The surface that the binder covers on UPF0122 protein GX909_02205, from a Clostridiaceae bacterium, is mostly helical. It brings together two stretches of the chain, with tyrosines, a leucine and an isoleucine lying among charged side chains. The binder is a nanobody, numbered sequentially along its chain rather than by an antibody scheme. All structures here are computed, and every verdict on binding rests on a prediction rather than a measurement.

Target sequence: MNKKQVQKHNRICLLLDYYGSLLTERKQEILRLSYEEDMSLSEIADLLSITRQAVHENMQRGIEQLEEYEEKIGAAHRDILLKRKIDSLLEDEEQNNSEKLKQDLLELQKIIL

Starting nanobody: QVQLVESGGGLVQAGGSLRLSCAASGRSFKMDISGWFRQAPGKERDIVAAINGNIGRAYYADSVKGRFTISRDNAKNTVYLQMNSLKPEDTAVYYCNALTRPRGSGTRIGSWGQGTQVTVSS

In silico complex, binder last:
């Protein structure tokens, strides 16, 4: 996989962790087989006794739904922002930079609002 | 384990309102994302709405936007669905689903309620 494919793969896995339970059982199954078990479309089609086109359609619709859930709820993005700010706070404390630490705390307040 | 108990279903005339509740109970857990699904006779179970109560943001299916409101009382571990302007097409068994985490754990565990019937007469 190239760099762009790896980034998309990791994003879908992340969104499955947050929102996979909101998908129908069939879509959730297909996405996990593809993205967590690394099965090909043909392998999934054989396993589930459906056409490769049906696997593709379920996968594409499932991905669209995951992205829509993140667009509306934003739980994954919020956790990423929180982690970044926490990492900055830890670095500021390690570097003993009181002015930067104060700024980082103020920015953290804006994220949790 | 966490148990989900739905309530508030019933028979209502078109244009009416109902409020569904889903109470989560169990030992030392936190709720992550939770939502409402529905299944009409002969159809697959479909999402109606979902909420992350820590963020307070929600998703709604197009068919219910503007009529239904999902909310969560984190102190009571209870998820609500306010259903207004009900239509016969809303007739279904409504199910609660929630991801929960045992306290101090990163593991998310999904649970379903038993379902509550909503019937909207014309």
């Amino acid at each position: 996989m190239n760099k762009k494919q790896v980034q998309k793969h990791n994003r879908i896995c992340l969104l499955l962790d947050y929102y996979g339970s909101l998908l129908t059982e069939r879509k959730q199954e297909i996405l996990r087989l593809s993205y967590e078990e690394d099965m090909s479309l043909s392998e999934i089609a054989d396993l589930l006794s459906i056409t490769r086109q049906a696997v593709h359609e379920n996968m594409q619709r499932g991905i669209e739904q995951l992205e829509e859930y993140e667009e509306k709820i934003g739980a994954a993005h919020r956790d990423i922002l929180l982690k970044r700010k926490i990492d900055s706070l830890l670095e500021d404390e390690e570097q003993n930079n009181s002015e930067k630490l104060k700024q980082d705390l103020l920015e953290l307040q804006k994220i949790i609002l | 384990q966490v148990q989900l108990v739905e309530s508030g279903g019933g028979l209502v005339q078109a244009g009416g309102s109902l409020r569904l509740s889903c109470a989560a109970s169990g030992r030392s857990f936190k709720m992550d994302i939770s939502g409402w699904f529905r299944q009409a006779p002969g159809k697959e179970r479909d999402i109606v709405a979902a909420i992350n109560g820590n963020i307070g943001r929600a998703y709604y299916a197009d068919s219910v936007k503007g009529r239904f409101t999902i909310s969560r009382d984190n102190a009571k571990n209870t998820v609500y669905l306010q259903m207004n302007s009900l239509k016969p097409e809303d007739t279904a068994v409504y199910y609660c689903n929630a991801l929960t985490r045992p306290r101090g754990s990163g593991t998310r565990i999904g649970s379903w309620g038993q379902g509550t019937q909503v019937t909207v007469s014309s």

In the starting complex, the nanobody's I33, in CDR1, rests against target Y19, while its F37, I47 and A50 gather around target L22. CDR2 covers the target between E68 and R78, and R108 in CDR3 pairs with target D17. Every mutation below is in the nanobody.

## Candidate 1: I33R

I33R replaces the isoleucine that lies against target Y19 with a long, charged side chain. From what the model says, it likely diminishes binding greatly. No reliable complex is predicted, so there are no new contacts to inspect. A charge is plausibly hard to accommodate against this largely nonpolar patch.

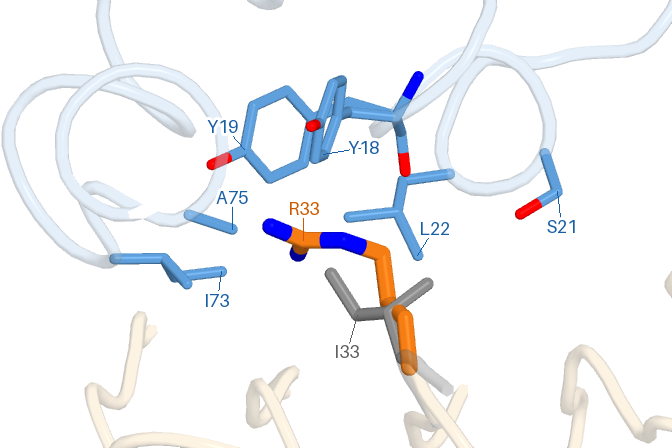
I33R, overlaid on the earlier pose near Y18, Y19, L22 and I73, with the old side chain gray, the new one orange and target residues blue. In every panel, a dashed line is a polar contact in that particular model; only those that persist from model to model count as bonds in the text.

## Candidate 2: A50V, Y59F, R108K

These mutations alter A50, which touches target L22, Y59, which spans target E68, Y69, K72 and I73, and R108, the partner of target D17. The variant is predicted to bind about as well as the starting design. V50 turns to I73, F59 keeps the tyrosine's neighbors, and K108 loses the salt bridge. New contacts elsewhere, including nanobody L99 with target L22, may offset that loss.

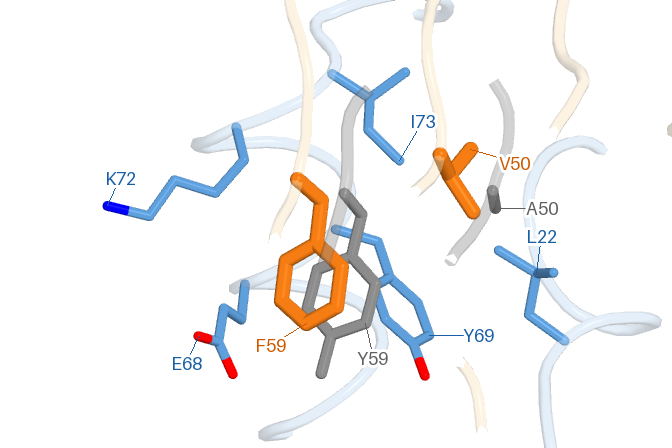
Y59F and A50V with target L22, E68, Y69, K72 and I73.

## Candidate 3: I33F

I33F puts an aromatic ring in place of the isoleucine beside target Y19. Assessed against the target, it shows a large loss in predicted affinity. The model cannot place the nanobody with any certainty. Since phenylalanine is also hydrophobic, size and shape seem to matter here as well as polarity.

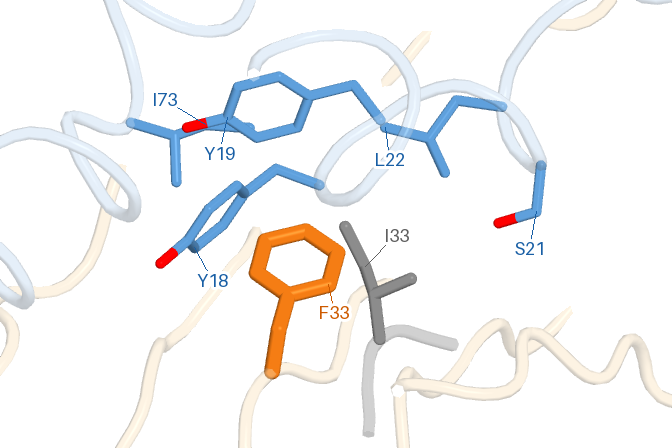
I33F with target Y18, Y19, S21, L22 and I73.

## Candidate 4: I33R, Y59F, N97V

I33R at target Y19 and Y59F over the E68–I73 stretch are combined with N97V, at a CDR3 residue that grazes target S21. The model suggests that together they weaken binding severely. No dependable pose emerges. I33R does as much alone, so little can be learned about the other two.

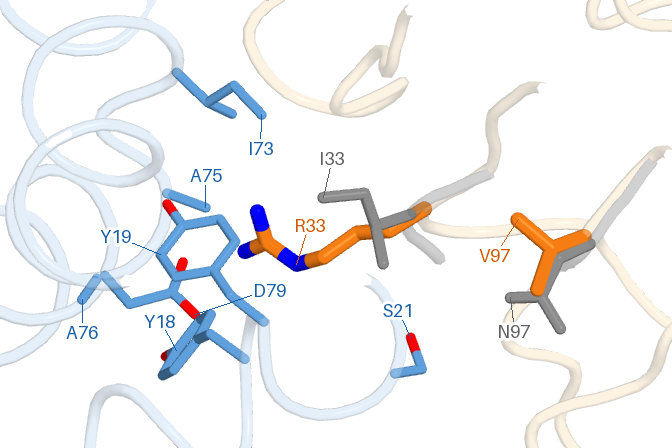
I33R and N97V, overlaid on the earlier pose near target Y18, Y19, S21 and I73.

## Candidate 5: I33S, R57G, L99Y

I33 contacts target Y19, R57 hydrogen-bonds to the backbone of target E71 and K72, and L99 brushes target D17, Y18 and S21. With all three replaced, the nanobody is expected to be a much weaker binder. Its position on the target is unresolved. Serine gives up nonpolar bulk and glycine removes a hydrogen-bonding side chain, but no single mutation can be blamed.

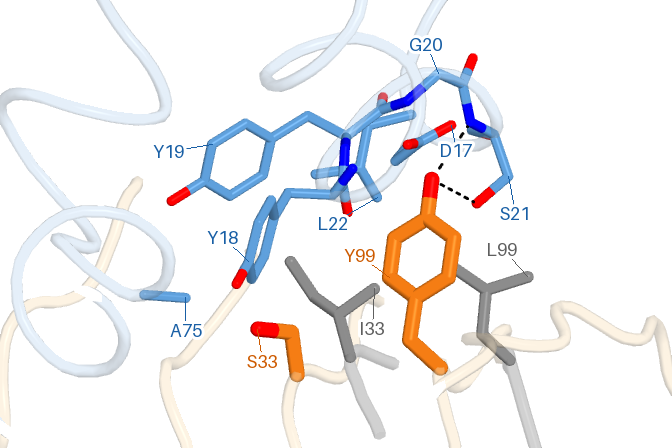
L99Y and I33S with target D17, Y18, Y19, S21 and L22.

## Candidate 6: A50S, I55L, Y59N

All three mutations lie in CDR2, where A50 meets target L22, I55 meets A75 and R78, and Y59 covers E68, Y69, K72 and I73. The computed result is a clear loss in affinity. The nanobody takes a different pose, with S50 and N59 hydrogen-bonded to the backbone of target K72 and L55 disengaged. The new bonds apparently do not repay the lost nonpolar contact.

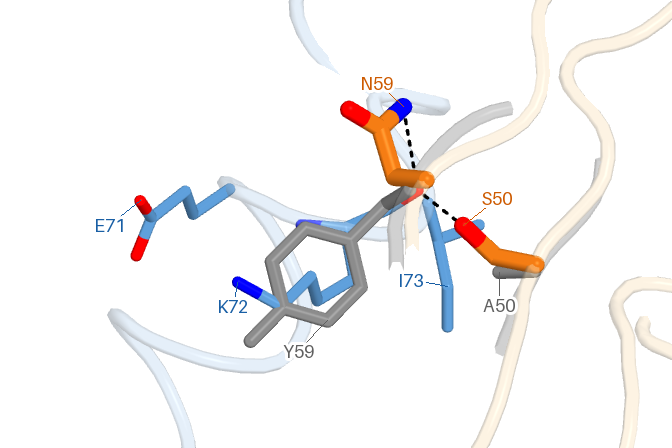
Y59N and A50S with target E71, K72 and I73, the old binder overlaid on the new pose.

## Candidate 7: R57E

R57E reverses the charge of the residue that bonds to the backbone of target E71 and K72 and leans on I73. According to the model, it likely diminishes binding. E57 finds no lasting partner and the pose shifts, forming a salt bridge from nanobody E44 to target K27 but breaking the one from R108 to D17. Glutamate cannot donate hydrogen bonds to backbone carbonyls, and nearby acidic residues may repel it.

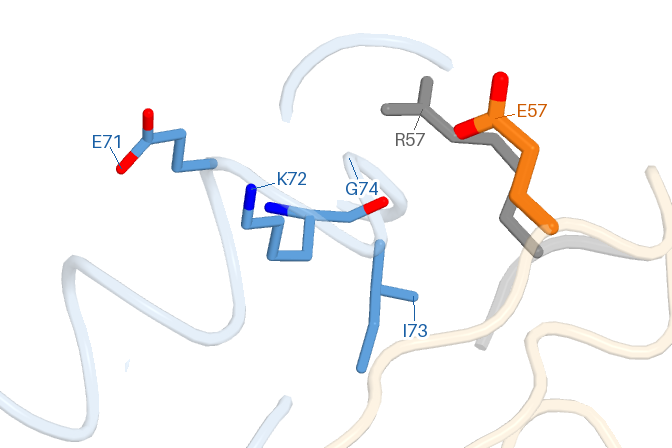
R57E with target E71, K72, I73 and G74.

## Candidate 8: N52D, Y59M, L99I

N52 lightly touches target I73 and A75, Y59 lies across the E68–I73 stretch, and L99 skims D17, Y18 and S21. This variant of the starting design is predicted to be neither stronger nor weaker. D52 forms a salt bridge with target R78, M59 retains Y69, K72 and I73, and I99 settles against S21 and L22. Nanobody I47 loses target L22 and R57 loses its bond to E71, so gains and losses may cancel.

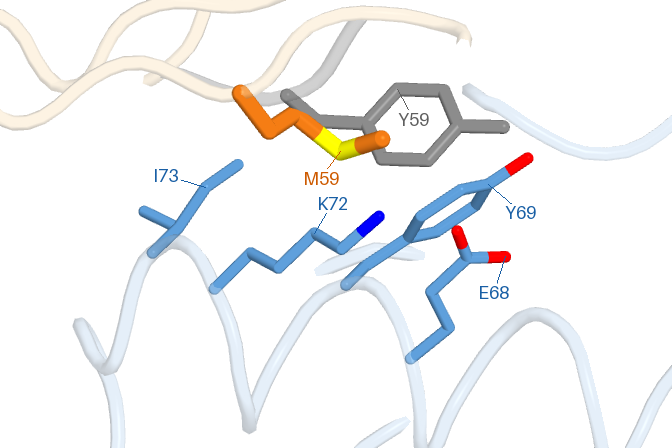
Y59M with target E68, Y69, K72 and I73.

## Candidate 9: G110S

G110S adds a small polar side chain at a CDR3 position with no persistent target contact. The prediction is a gain in affinity, and this variant becomes the best design so far. S110 only grazes target S21, which hardly explains the gain. Replacing a flexible glycine may steady the loop.

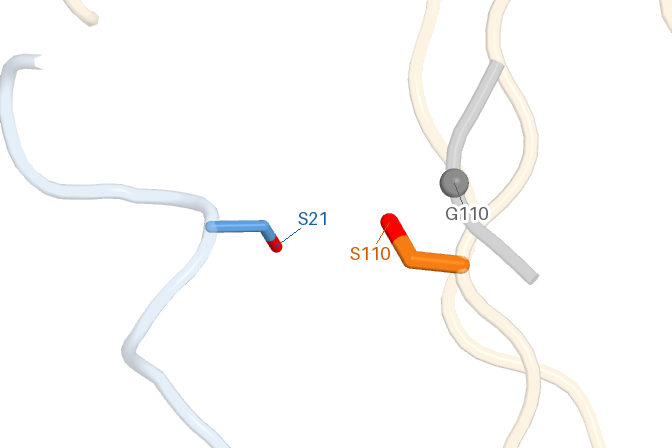
G110S with target S21.

## Candidate 10: K30I

K30I, made with G110S in place, changes a CDR1 lysine that stays clear of the target. The model indicates that it likely has little effect on binding. I30 also stays clear, which probably explains the tolerance, although a few contacts elsewhere rearrange.

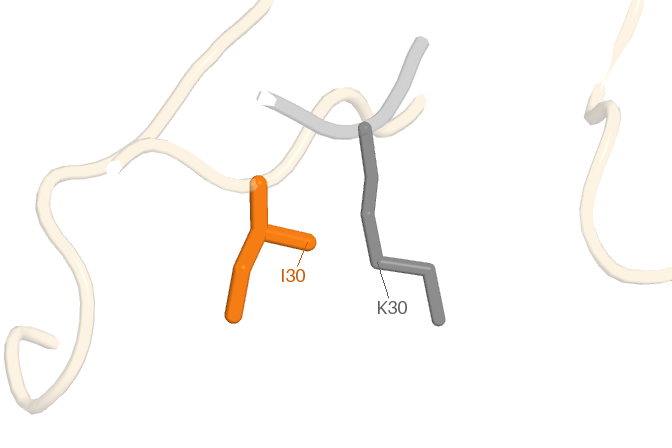
K30I, with no target residue near enough to be drawn.

## Candidate 11: R57N

R57N shortens and neutralizes the side chain bonded to the backbone of target E71 and K72. The variant is expected to bind about as well as the best design so far. N57 bonds to the backbone of I73 instead, as nanobody N52 gives up its own bond there, and nanobody R101 pairs with target D79. Set beside R57E, this suggests that position 57 needs a hydrogen-bond donor more than a positive charge.

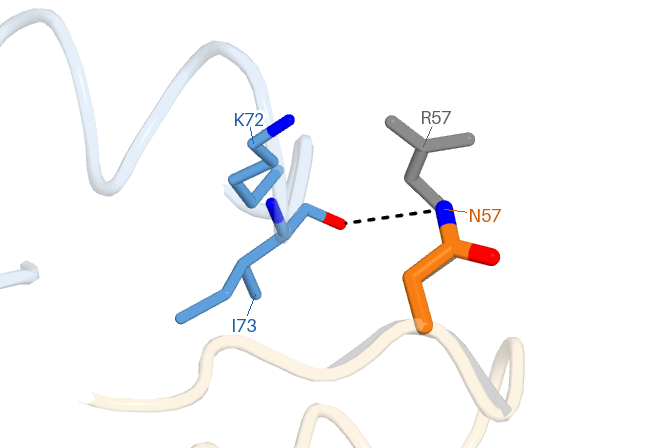
R57N with target K72 and I73, the old binder overlaid on the new pose.

## Candidate 12: I33L, Y59K, N97F

In the best design so far, I33 nestles among target Y18, Y19 and A75, Y59 covers the E68–I73 stretch, and N97 just reaches S21. Mutating all three brings a steep fall in predicted affinity. The model finds no trustworthy arrangement. Lysine may clash in charge with target K72 and phenylalanine may crowd S21, but neither effect can be separated from that of I33L.

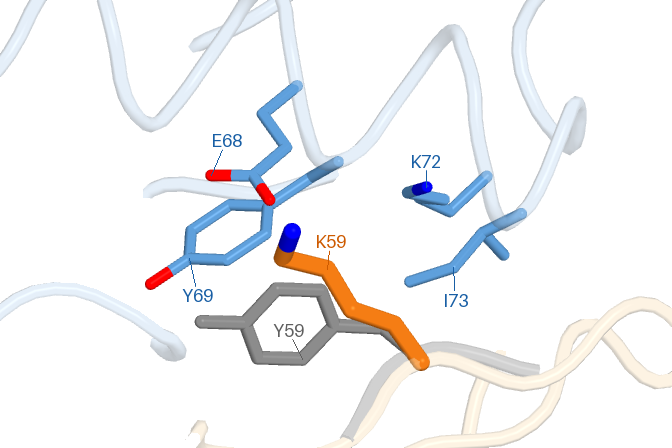
Y59K, overlaid on the earlier pose near target E68, Y69, K72 and I73.

## Candidate 13: N52S

N52S trims a residue that now hydrogen-bonds to the backbone of target I73 and touches A75. From what the model says, binding is likely unchanged. S52 keeps only faint contact with both, while nanobody I55 meets target R78 and N97 bonds to S21. The bond from position 52 therefore seems replaceable.

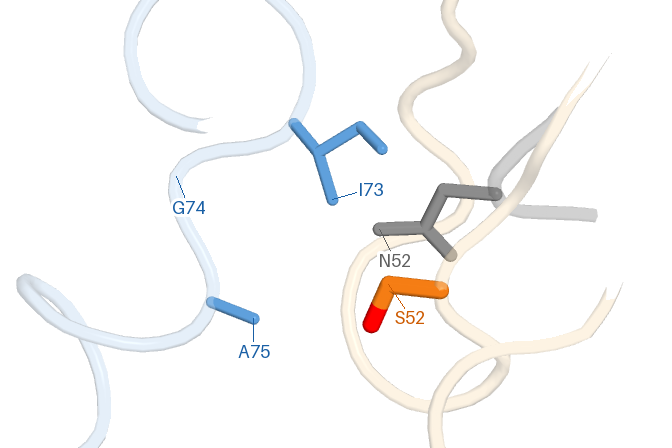
N52S with target I73, G74 and A75.

## Candidate 14: I51V

I51V removes a methyl group from a CDR2 residue at the fringe of target I73. The variant is modelled as neither stronger nor weaker than the best design so far. V51 loses that marginal contact, which presumably contributes little.

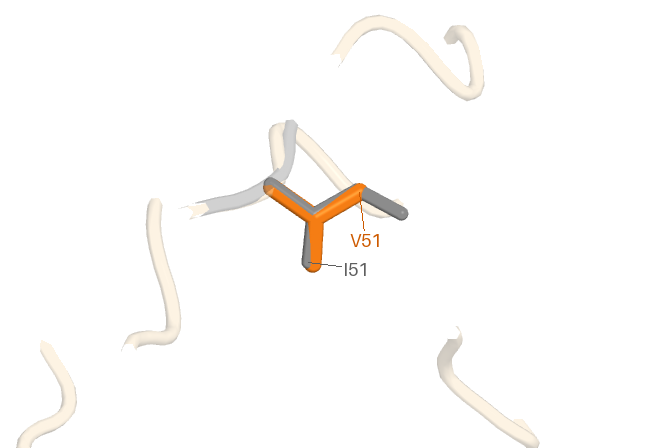
I51V, with no target residue close enough to appear.

## Candidate 15: I33L, R57N, N97T

These mutations affect I33 among target Y18, Y19 and A75, R57 at the backbone of E71 and K72, and N97 beside S21. The computed outcome is a clear loss in affinity. L33 keeps Y19 but trades Y18 and A75 for L22 and I73, N57 bonds to the I73 backbone, and T97 leaves S21. Because R57N alone is tolerated, suspicion falls on the altered branching at position 33, on N97T, or on the combination.

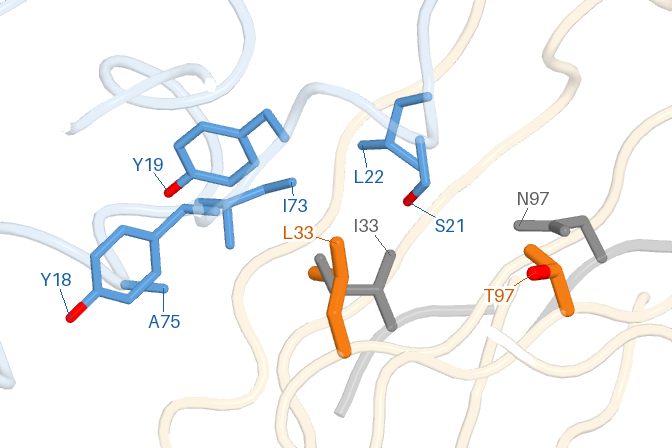
I33L and N97T with target Y18, Y19, S21, L22, I73 and A75.

## Candidate 16: D32I, L99V, R108L

D32 grazes target Y18 and A75, and L99 rests on Y18. R108, in the best design so far, lies against Y18, hydrogen-bonds to it and pairs with target D79. The model suggests that the three mutations together enhance binding, and they are kept.

I32 now sits against Y18, L108 contacts D17 and Y18, and the smaller V99 draws back. Nanobody R101 gains a hydrogen bond to Y18, while N97 and S110 bond to S21. Nonpolar side chains around the tyrosine ring, together with these bonds, plausibly outweigh the lost salt bridge, though no single mutation can take the credit.

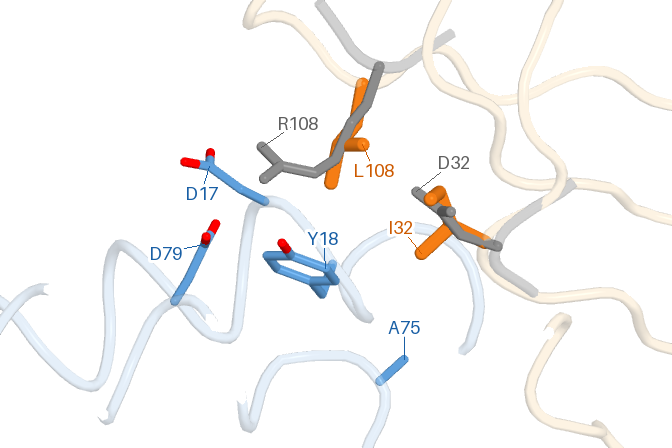
R108L and D32I with target D17, Y18, A75 and D79.

## The resulting design

Candidate 16 is the best overall, carrying D32I, L99V, R108L and G110S. It is predicted to bind far better than the starting nanobody, and its interface is modelled with confidence.

Final nanobody: QVQLVESGGGLVQAGGSLRLSCAASGRSFKMIISGWFRQAPGKERDIVAAINGNIGRAYYADSVKGRFTISRDNAKNTVYLQMNSLKPEDTAVYYCNAVTRPRGSGTLISSWGQGTQVTVSS

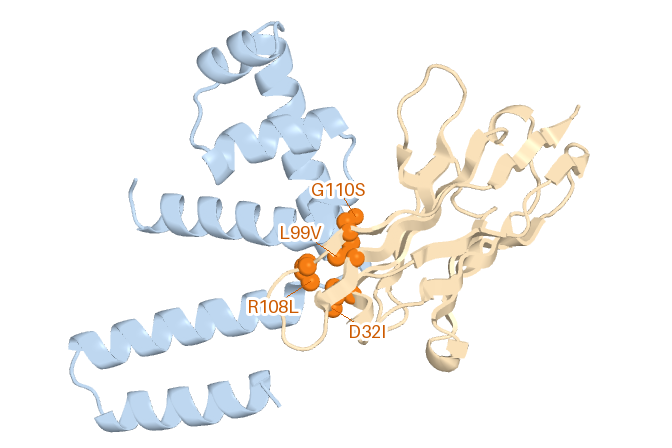
The final complex, with the target pale blue, the nanobody pale orange and the side chains that differ from the start as orange spheres.

## What the target asks of a binder

The predictions favor a nonpolar center, with nanobody I33 against target Y18, Y19 and A75, and framework F37 and I47 against L22. Isoleucine is the safest choice at 33, since arginine and phenylalanine each sharply reduce predicted binding, and serine and leucine appear only in weaker combinations. Around target Y18, the favored combination is aliphatic residues at 32, 99 and 108, with no salt bridge needed from 108. Near target S21, serine is preferred to glycine at 110, and both it and N97 supply hydrogen bonds.

Along target E68–I73, the predictions favor a hydrogen-bond donor at 57, either arginine or asparagine, and a large, mostly nonpolar side chain at 59, where tyrosine, phenylalanine and methionine all occur in designs that hold their ground. Positions 30, 51 and 52 tolerate the mutations tried. A designer should avoid reshaping position 33 or placing an acid at 57, and be wary of asparagine or lysine at 59, although both are tested only alongside other mutations.